Mutations in a minibinder against a YpoC-like domain

A phenylalanine, set on a helix near a glutamate and an arginine, marked the binding site on the target, a YpoC-like domain-containing protein from Planococcaceae. All structures and binding effects below were predicted by computation, and none was measured.

Target sequence: MPSQKLTENEIAPFFAEWAVIREQLISLHRERSRQAAVTAADAIALYECLLLHCAEYDLMPVNGKERLHFIKANSGNYAAFRQLDELFSEMKKKIAVKRSQLNNANGAGAVPEGHGS

Starting 80-residue binder: MTEEEADEAFPEEAAPGLSPRERELSRRIMRLFKILAVLSSMIEMMKGNEEKRGMRERAKRRREEVLRMIEQAAKEEAAA

Predicted structure:
């Protein structure tokens, strides 16, 4: 069977948690709270867990390593929050595209014949 | 704040305590990352094309310059 790792049920929890943390970061940046860096660390860990979850598919936003490096080095500032938000959004799109490709390949793929399955 | 305002103006309104300088630096960093994305796409598109080898090398050098500009902009924001 195609990998179950990219199904909506497997992926949705990552983005549900991100939505919660994102709202927290919005409030913290609005208040200029020093807690923003601490909460950003939670979001970074979540993003890295998402990357690891999808690792066999080699999914990465454009310049993802450089952008993540910038985010980690500047985790308390607003520009880093904006970049992290873009990384999650781009990752969501790449996952959806990959899921569709895997589903189409299975639906349109040739069934091996004569070998018994 | 409406959800529509949050999507477009949200990053700026989410940090109303940002000075004009901090906002300008944030926008500059965002633009630099967009330039970085274009350069990376160009470098990949020119991969294996001997006619564009020199152009590809220039794009790689420009990409490194943009990365340094991002680092410098981040230092300026931290110093502000």
């Amino acid at each position: 069977m195609p990998s179950q790792k990219l199904t909506e049920n497997e992926i949705a929890p990552f983005f549900a948690e991100w939505a919660v943390i994102r709202e927290q970061l919005i409030s913290l940046h609005r208040e200029r709270s020093r807690q923003a860096a601490v909460t950003a660390a939670d979001a970074i860990a979540l993003y890295e867990c998402l990357l690891l979850h999808c690792a066999e598919y080699d999914l990465m936003p454009v310049n993802g390593k450089e952008r993540l490096h910038f985010i980690k080095a500047n985790s308390g500032n607003y520009a880093a929050f904006r970049q992290l938000d873009e990384l999650f959004s781009e990752m969501k799109k790449k996952i959806a595209v990959k899921r569709s490709q895997l589903n189409n390949a299975n639906g349109a793929g040739a069934v091996p014949e004569g070998h018994g399955s | 704040m409406t959800e529509e305002e949050a999507d477009e103006a949200f990053p700026e309104e989410a940090a109303p305590g940002l000075s004009p300088r901090e906002r300008e630096l944030s926008r500059r960093i965002m633009r630099l990352f967009k330039i970085l994305a274009v350069l990376s796409s160009m470098i990949e598109m020119m991969k294996g094309n001997e006619e564009k080898r020199g152009m590809r090398e220039r794009a790689k050098r420009r990409r490194e310059e943009v990365l340094r500009m991002i680092e410098q902009a981040a230092k300026e924001e931290a110093a502000a």

Each step was compared with the reference, the best design up to that point. Mutations always refer to the binder.

Step 1. For Leu67→Val, the predicted effect on binding was negative. Leu67, on the binder's third helix, had rested against target Glu66, whereas valine made no lasting contact. The shorter side chain probably could not span the gap, and leucine was kept.

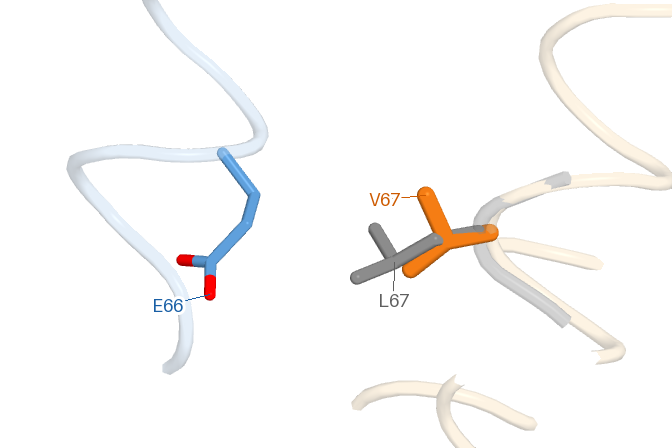
Leu67→Val beside target Glu66, with the old side chain gray, the new one orange and target residues blue. In every panel, a dashed line is a polar contact in that particular model; some don't hold up in repeat predictions, and the text doesn't count them.

Step 2. Leu36→Lys appeared to lower the predicted affinity greatly and was discarded. Leu36, on the second helix, had packed against target Asn63 and hydrogen-bonded to it through its backbone. The variant could not be placed reliably on the target, so a poorly tolerated charge was only a possible explanation.

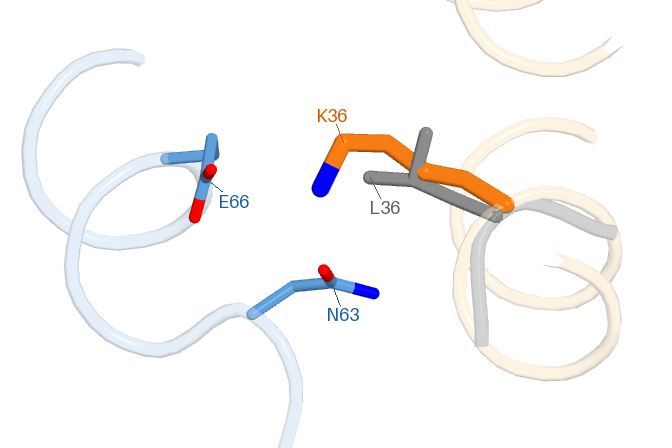
Leu36→Lys, overlaid on the earlier design's pose, with target Asn63 and Glu66.

Step 3. By the model's reckoning, Phe33→Leu gave a far weaker binder than the reference. From the second helix, Phe33 had lain against target Arg67, Phe70 and Gln83; with leucine, no dependable binding mode emerged. A broad, flat ring presumably covered these side chains better than a smaller branched group, and it stayed.

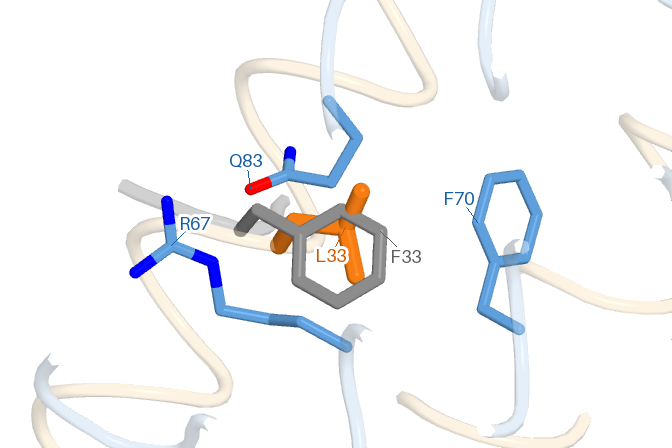
Phe33→Leu with target Arg67, Phe70 and Gln83.

Step 4. Glu13→Tyr/Ala74→Gly had a favorable computed outlook and became the reference. On the first helix, Glu13 had grazed target Arg30, while tyrosine grazed target Tyr78. Position 74, on the third helix, stayed at the fringe of target Phe70 and Asn74. These faint contacts neither explained the gain nor assigned it to one mutation.

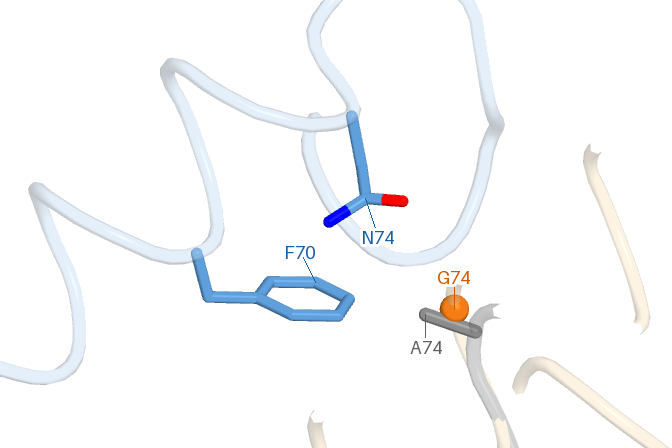
Ala74→Gly with target Phe70 and Asn74.

Step 5. Modelled affinity seemed lower with Leu36→Thr, which was dropped. Threonine kept the backbone hydrogen bond to target Asn63 and added a side-chain one, but lost leucine's packing. Binder Glu77 also gained hydrogen bonds to the backbone of target Tyr78 and Ala79. The extra polar contacts apparently did not make up for a smaller side chain.

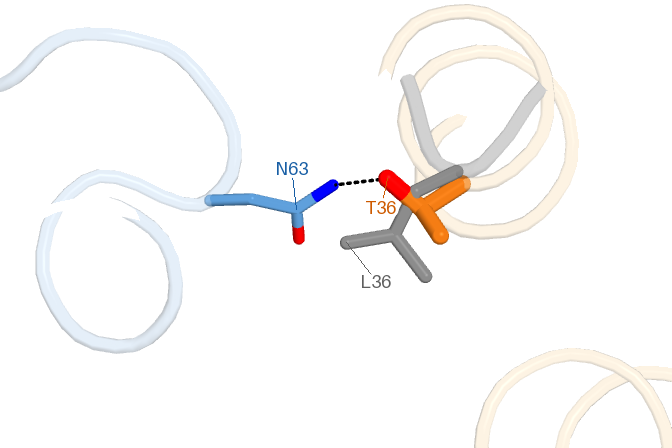
Leu36→Thr with target Asn63.

Step 6. The model judged Arg63→Asn a weaker binder, so arginine remained. From the third helix, binder Arg63 had formed a hydrogen bond with target Asn63 and a salt bridge with target Glu66. Asparagine held neither, probably because it lacked both the reach and the positive charge.

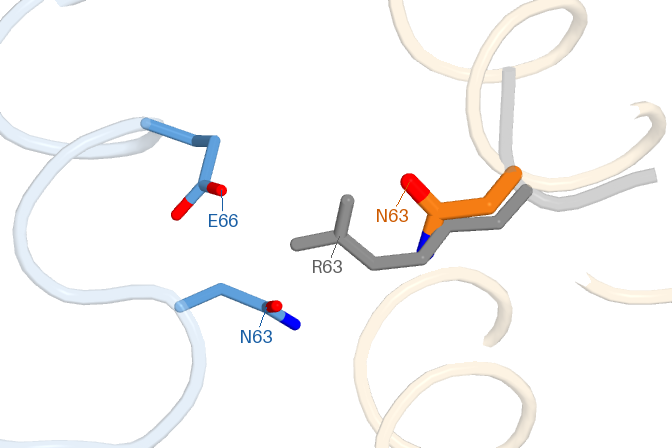
Binder Arg63→Asn with target Asn63 and Glu66.

Step 7. The binding forecast for Glu77→Tyr was positive, and the mutation was carried forward. Both side chains packed against Asn77, in a target loop, from the binder's third helix. A ring may have offered the amide a better surface, but no new contact accounted for the gain.

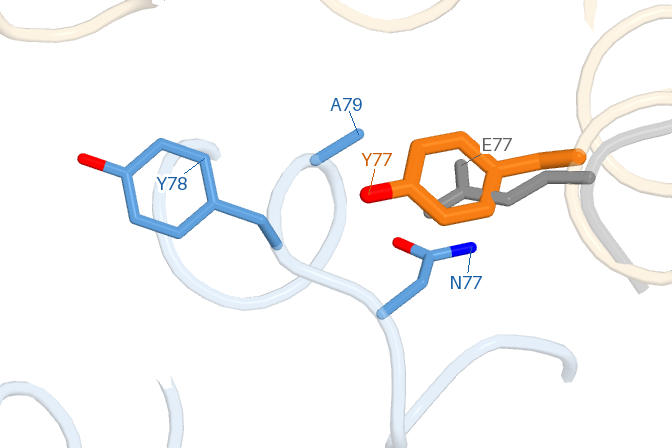
Glu77→Tyr with target Asn77, Tyr78 and Ala79.

Step 8. Ala15→Arg seemingly left the predicted affinity about the same and was not adopted. In the loop after the binder's first helix, either residue leaned on target Tyr78, suggesting that a methyl group was enough for this contact.

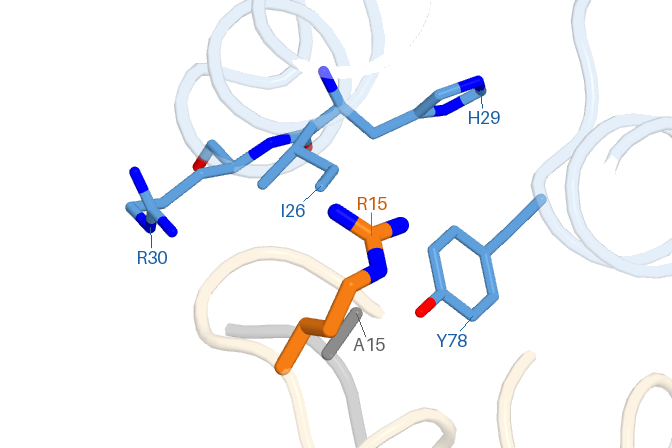
Ala15→Arg with target Ile26, His29, Arg30 and Tyr78.

Step 9. As modelled, Phe33→Tyr/Ala37→Thr bound more weakly and was set aside. Tyrosine preserved the packing on target Arg67, Phe70 and Gln83, and threonine, like alanine, only brushed target Val62 and Asn63. However, binder Leu36 lost its backbone hydrogen bond to target Asn63. Either mutation might have nudged the second helix.

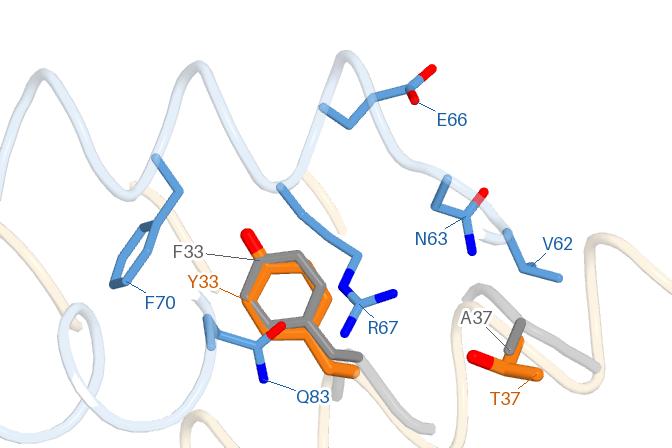
Phe33→Tyr/Ala37→Thr with target Val62, Asn63, Glu66, Arg67, Phe70 and Gln83.

Step 10. Prospects for binding were computed to worsen with Leu36→Glu, and leucine was retained. Glutamate packed against target Asn63 and hydrogen-bonded to it, but lay near the like charge of target Glu66. The hydrogen bonds to target Asn63 from the position 36 backbone and from binder Ser40 and Arg63 disappeared. Repulsion and this disrupted network probably outweighed new packing of binder Ser26 on target Ala79 and binder Arg63 on target Glu66.

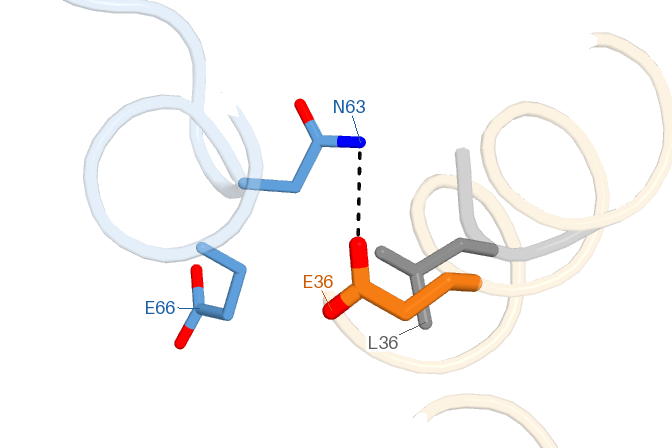
Leu36→Glu with target Asn63 and Glu66.

Step 11. With Tyr13→Glu/Ala59→Val, predicted affinity appeared essentially unchanged, and the reference stood. Position 13 went from skimming target Tyr78 to skimming target Arg30, and position 59, on the third helix, made no stable contact either way. Binder Glu12 lost its backbone hydrogen bond to target Tyr78 and its packing on target Arg82. Unless valine compensated, Tyr13 had contributed little.

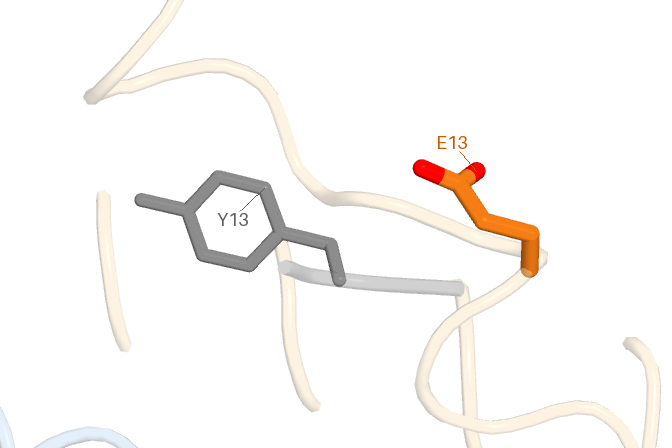
Tyr13→Glu, with the old binder overlaid on the new pose and no target residue near enough to draw.

Step 12. The model rated Pro11→Met a stronger binder, and it became the reference. Pro11 had made no persistent contact, whereas methionine packed against target Tyr78 and hydrogen-bonded to it through its backbone. Binder Phe10 gained packing on target Ile26 and Tyr78, and binder Asp7 formed a salt bridge with target Arg82, while Glu12 gave up its contacts with target Tyr78 and Arg82. Proline is rigid and lacks a backbone NH, so replacing it may have let the first helix settle differently.

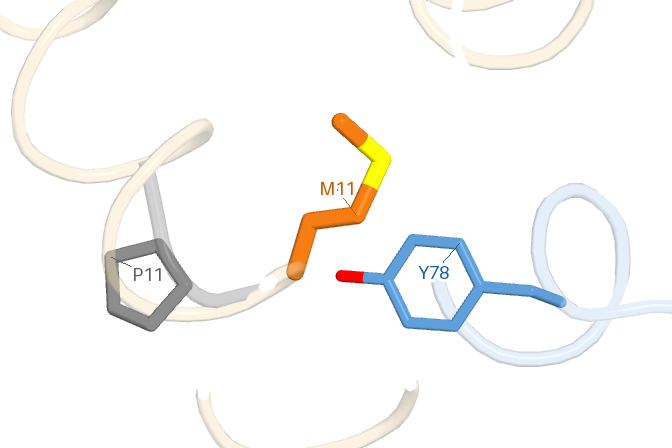
Pro11→Met with target Tyr78, the old binder overlaid on the new pose.

Step 13. The predicted outlook for Ala37→Glu was neutral, and alanine stayed. Both residues only just reached target Val62 and Asn63, so this position on the second helix seemed peripheral enough to accept a charge.

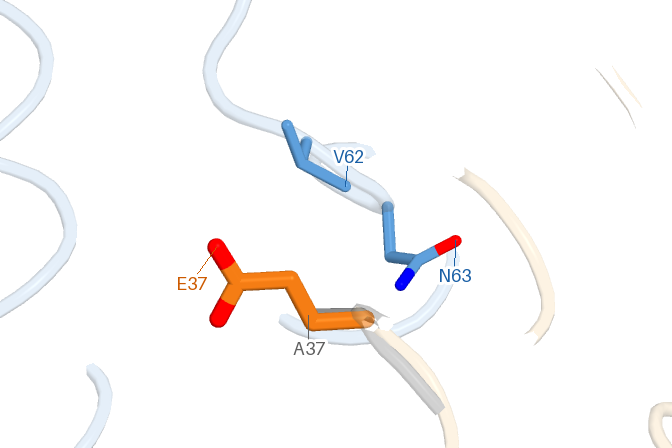
Ala37→Glu with target Val62 and Asn63.

Step 14. Computed affinity looked similar after Glu22→Gln/Tyr77→Glu, which was not kept. Neutral glutamine on the second helix lost the salt bridge to target Arg32, and binder Gly17 lost its backbone hydrogen bond to the same arginine. Position 77 still packed on target Asn77. The contacts did not explain why undoing step 7 and losing these bonds cost so little, and the two mutations' effects could not be separated.

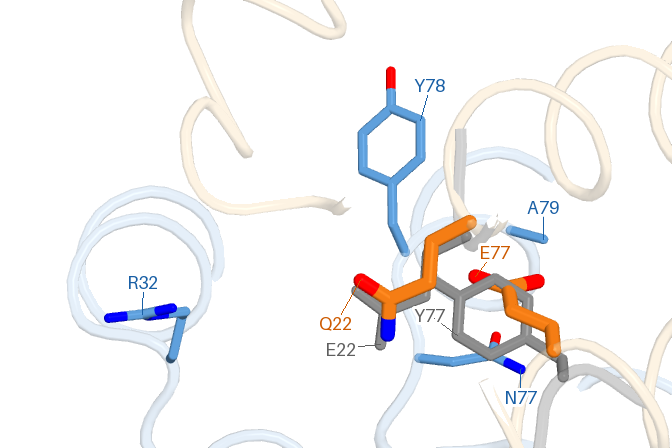
Glu22→Gln/Tyr77→Glu with target Arg32, Asn77, Tyr78 and Ala79.

Step 15. According to the model, Tyr13→Ala bound about as well as the reference, which was retained. Tyr13 had by now come to pack on target Ile26, with a backbone hydrogen bond to target Arg30. Alanine kept that bond but lost the packing, and binder Phe10 and Ala14 also left Ile26. Close coverage of this isoleucine thus seemed dispensable.

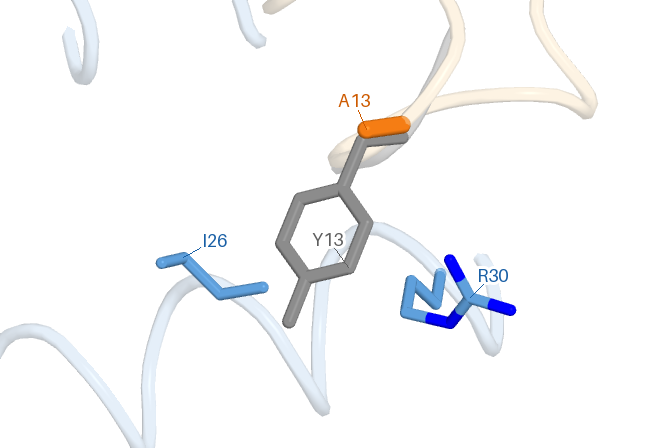
Tyr13→Ala with target Ile26 and Arg30.

Step 16. Leu36→Tyr carried a neutral binding forecast and was not taken up. Tyrosine packed on target Asn63 and Glu66 but lacked leucine's backbone hydrogen bond, and binder Arg63 lost its bonds to both target residues. Broader packing may have offset these losses. Taken together, the variants at position 36 suggested a preference for a large, uncharged side chain.

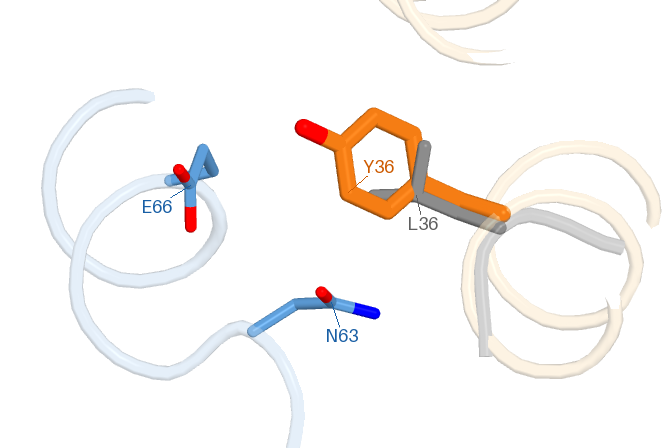
Leu36→Tyr with target Asn63 and Glu66.

Step 17. Ser19→Ala made no apparent difference to modelled affinity, and serine remained. This loop position stayed marginal to target Arg32, so the hydroxyl probably added little. Binder Met30 gained packing on target Arg82 without evident benefit.

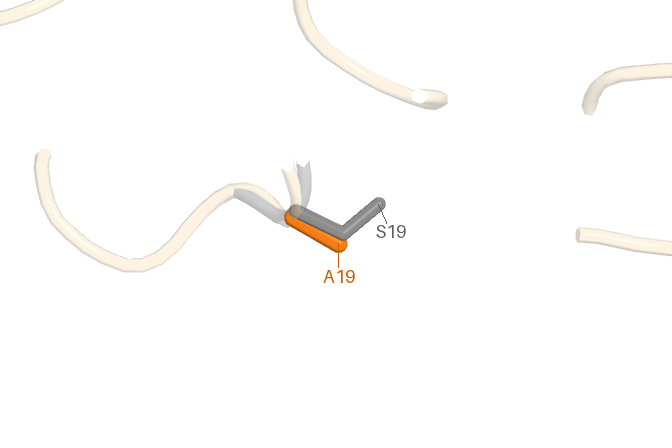
Ser19→Ala, with no target residue close enough to be shown.

The best design was the reference from step 12, carrying Pro11→Met/Glu13→Tyr/Ala74→Gly/Glu77→Tyr. It was predicted to bind far better than the starting design, with a confidently modelled interface.

Final sequence: MTEEEADEAFMEYAAPGLSPRERELSRRIMRLFKILAVLSSMIEMMKGNEEKRGMRERAKRRREEVLRMIEQAGKEYAAA

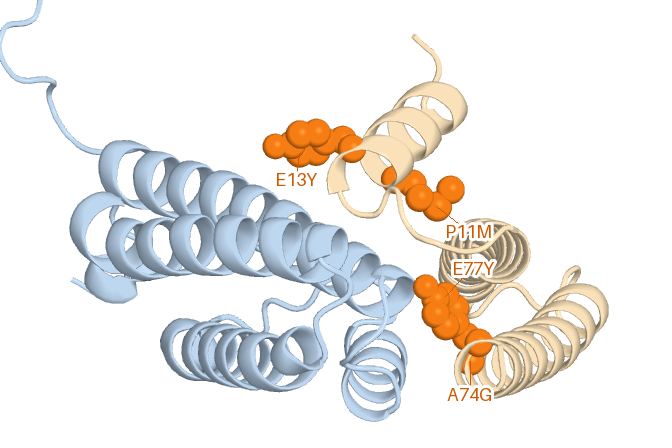
The final complex, with the target pale blue, the binder pale orange and side chains differing from the start as orange spheres.

The predictions favored phenylalanine at binder position 33, against target Arg67, Phe70 and Gln83; Ile29 and Ile70 also covered Phe70 but were not varied. Around target Asn63 and Glu66, they favored a large uncharged residue at 36, a long cationic one at 63 and leucine's reach at 67. Beside target Tyr78, they preferred methionine to proline at 11, accompanied by Phe10 packing and an Asp7 salt bridge to target Arg82. Tyrosine at 77 helped when introduced alone, though its later value was uncertain, and the role of Gly74 was never isolated. Positions 13, 15, 19 and 37 tolerated the single substitutions tried. The changes to avoid, on these predictions, were shorter side chains at 33, 36, 63 or 67, either charge at 36, and the Phe33→Tyr/Ala37→Thr pair.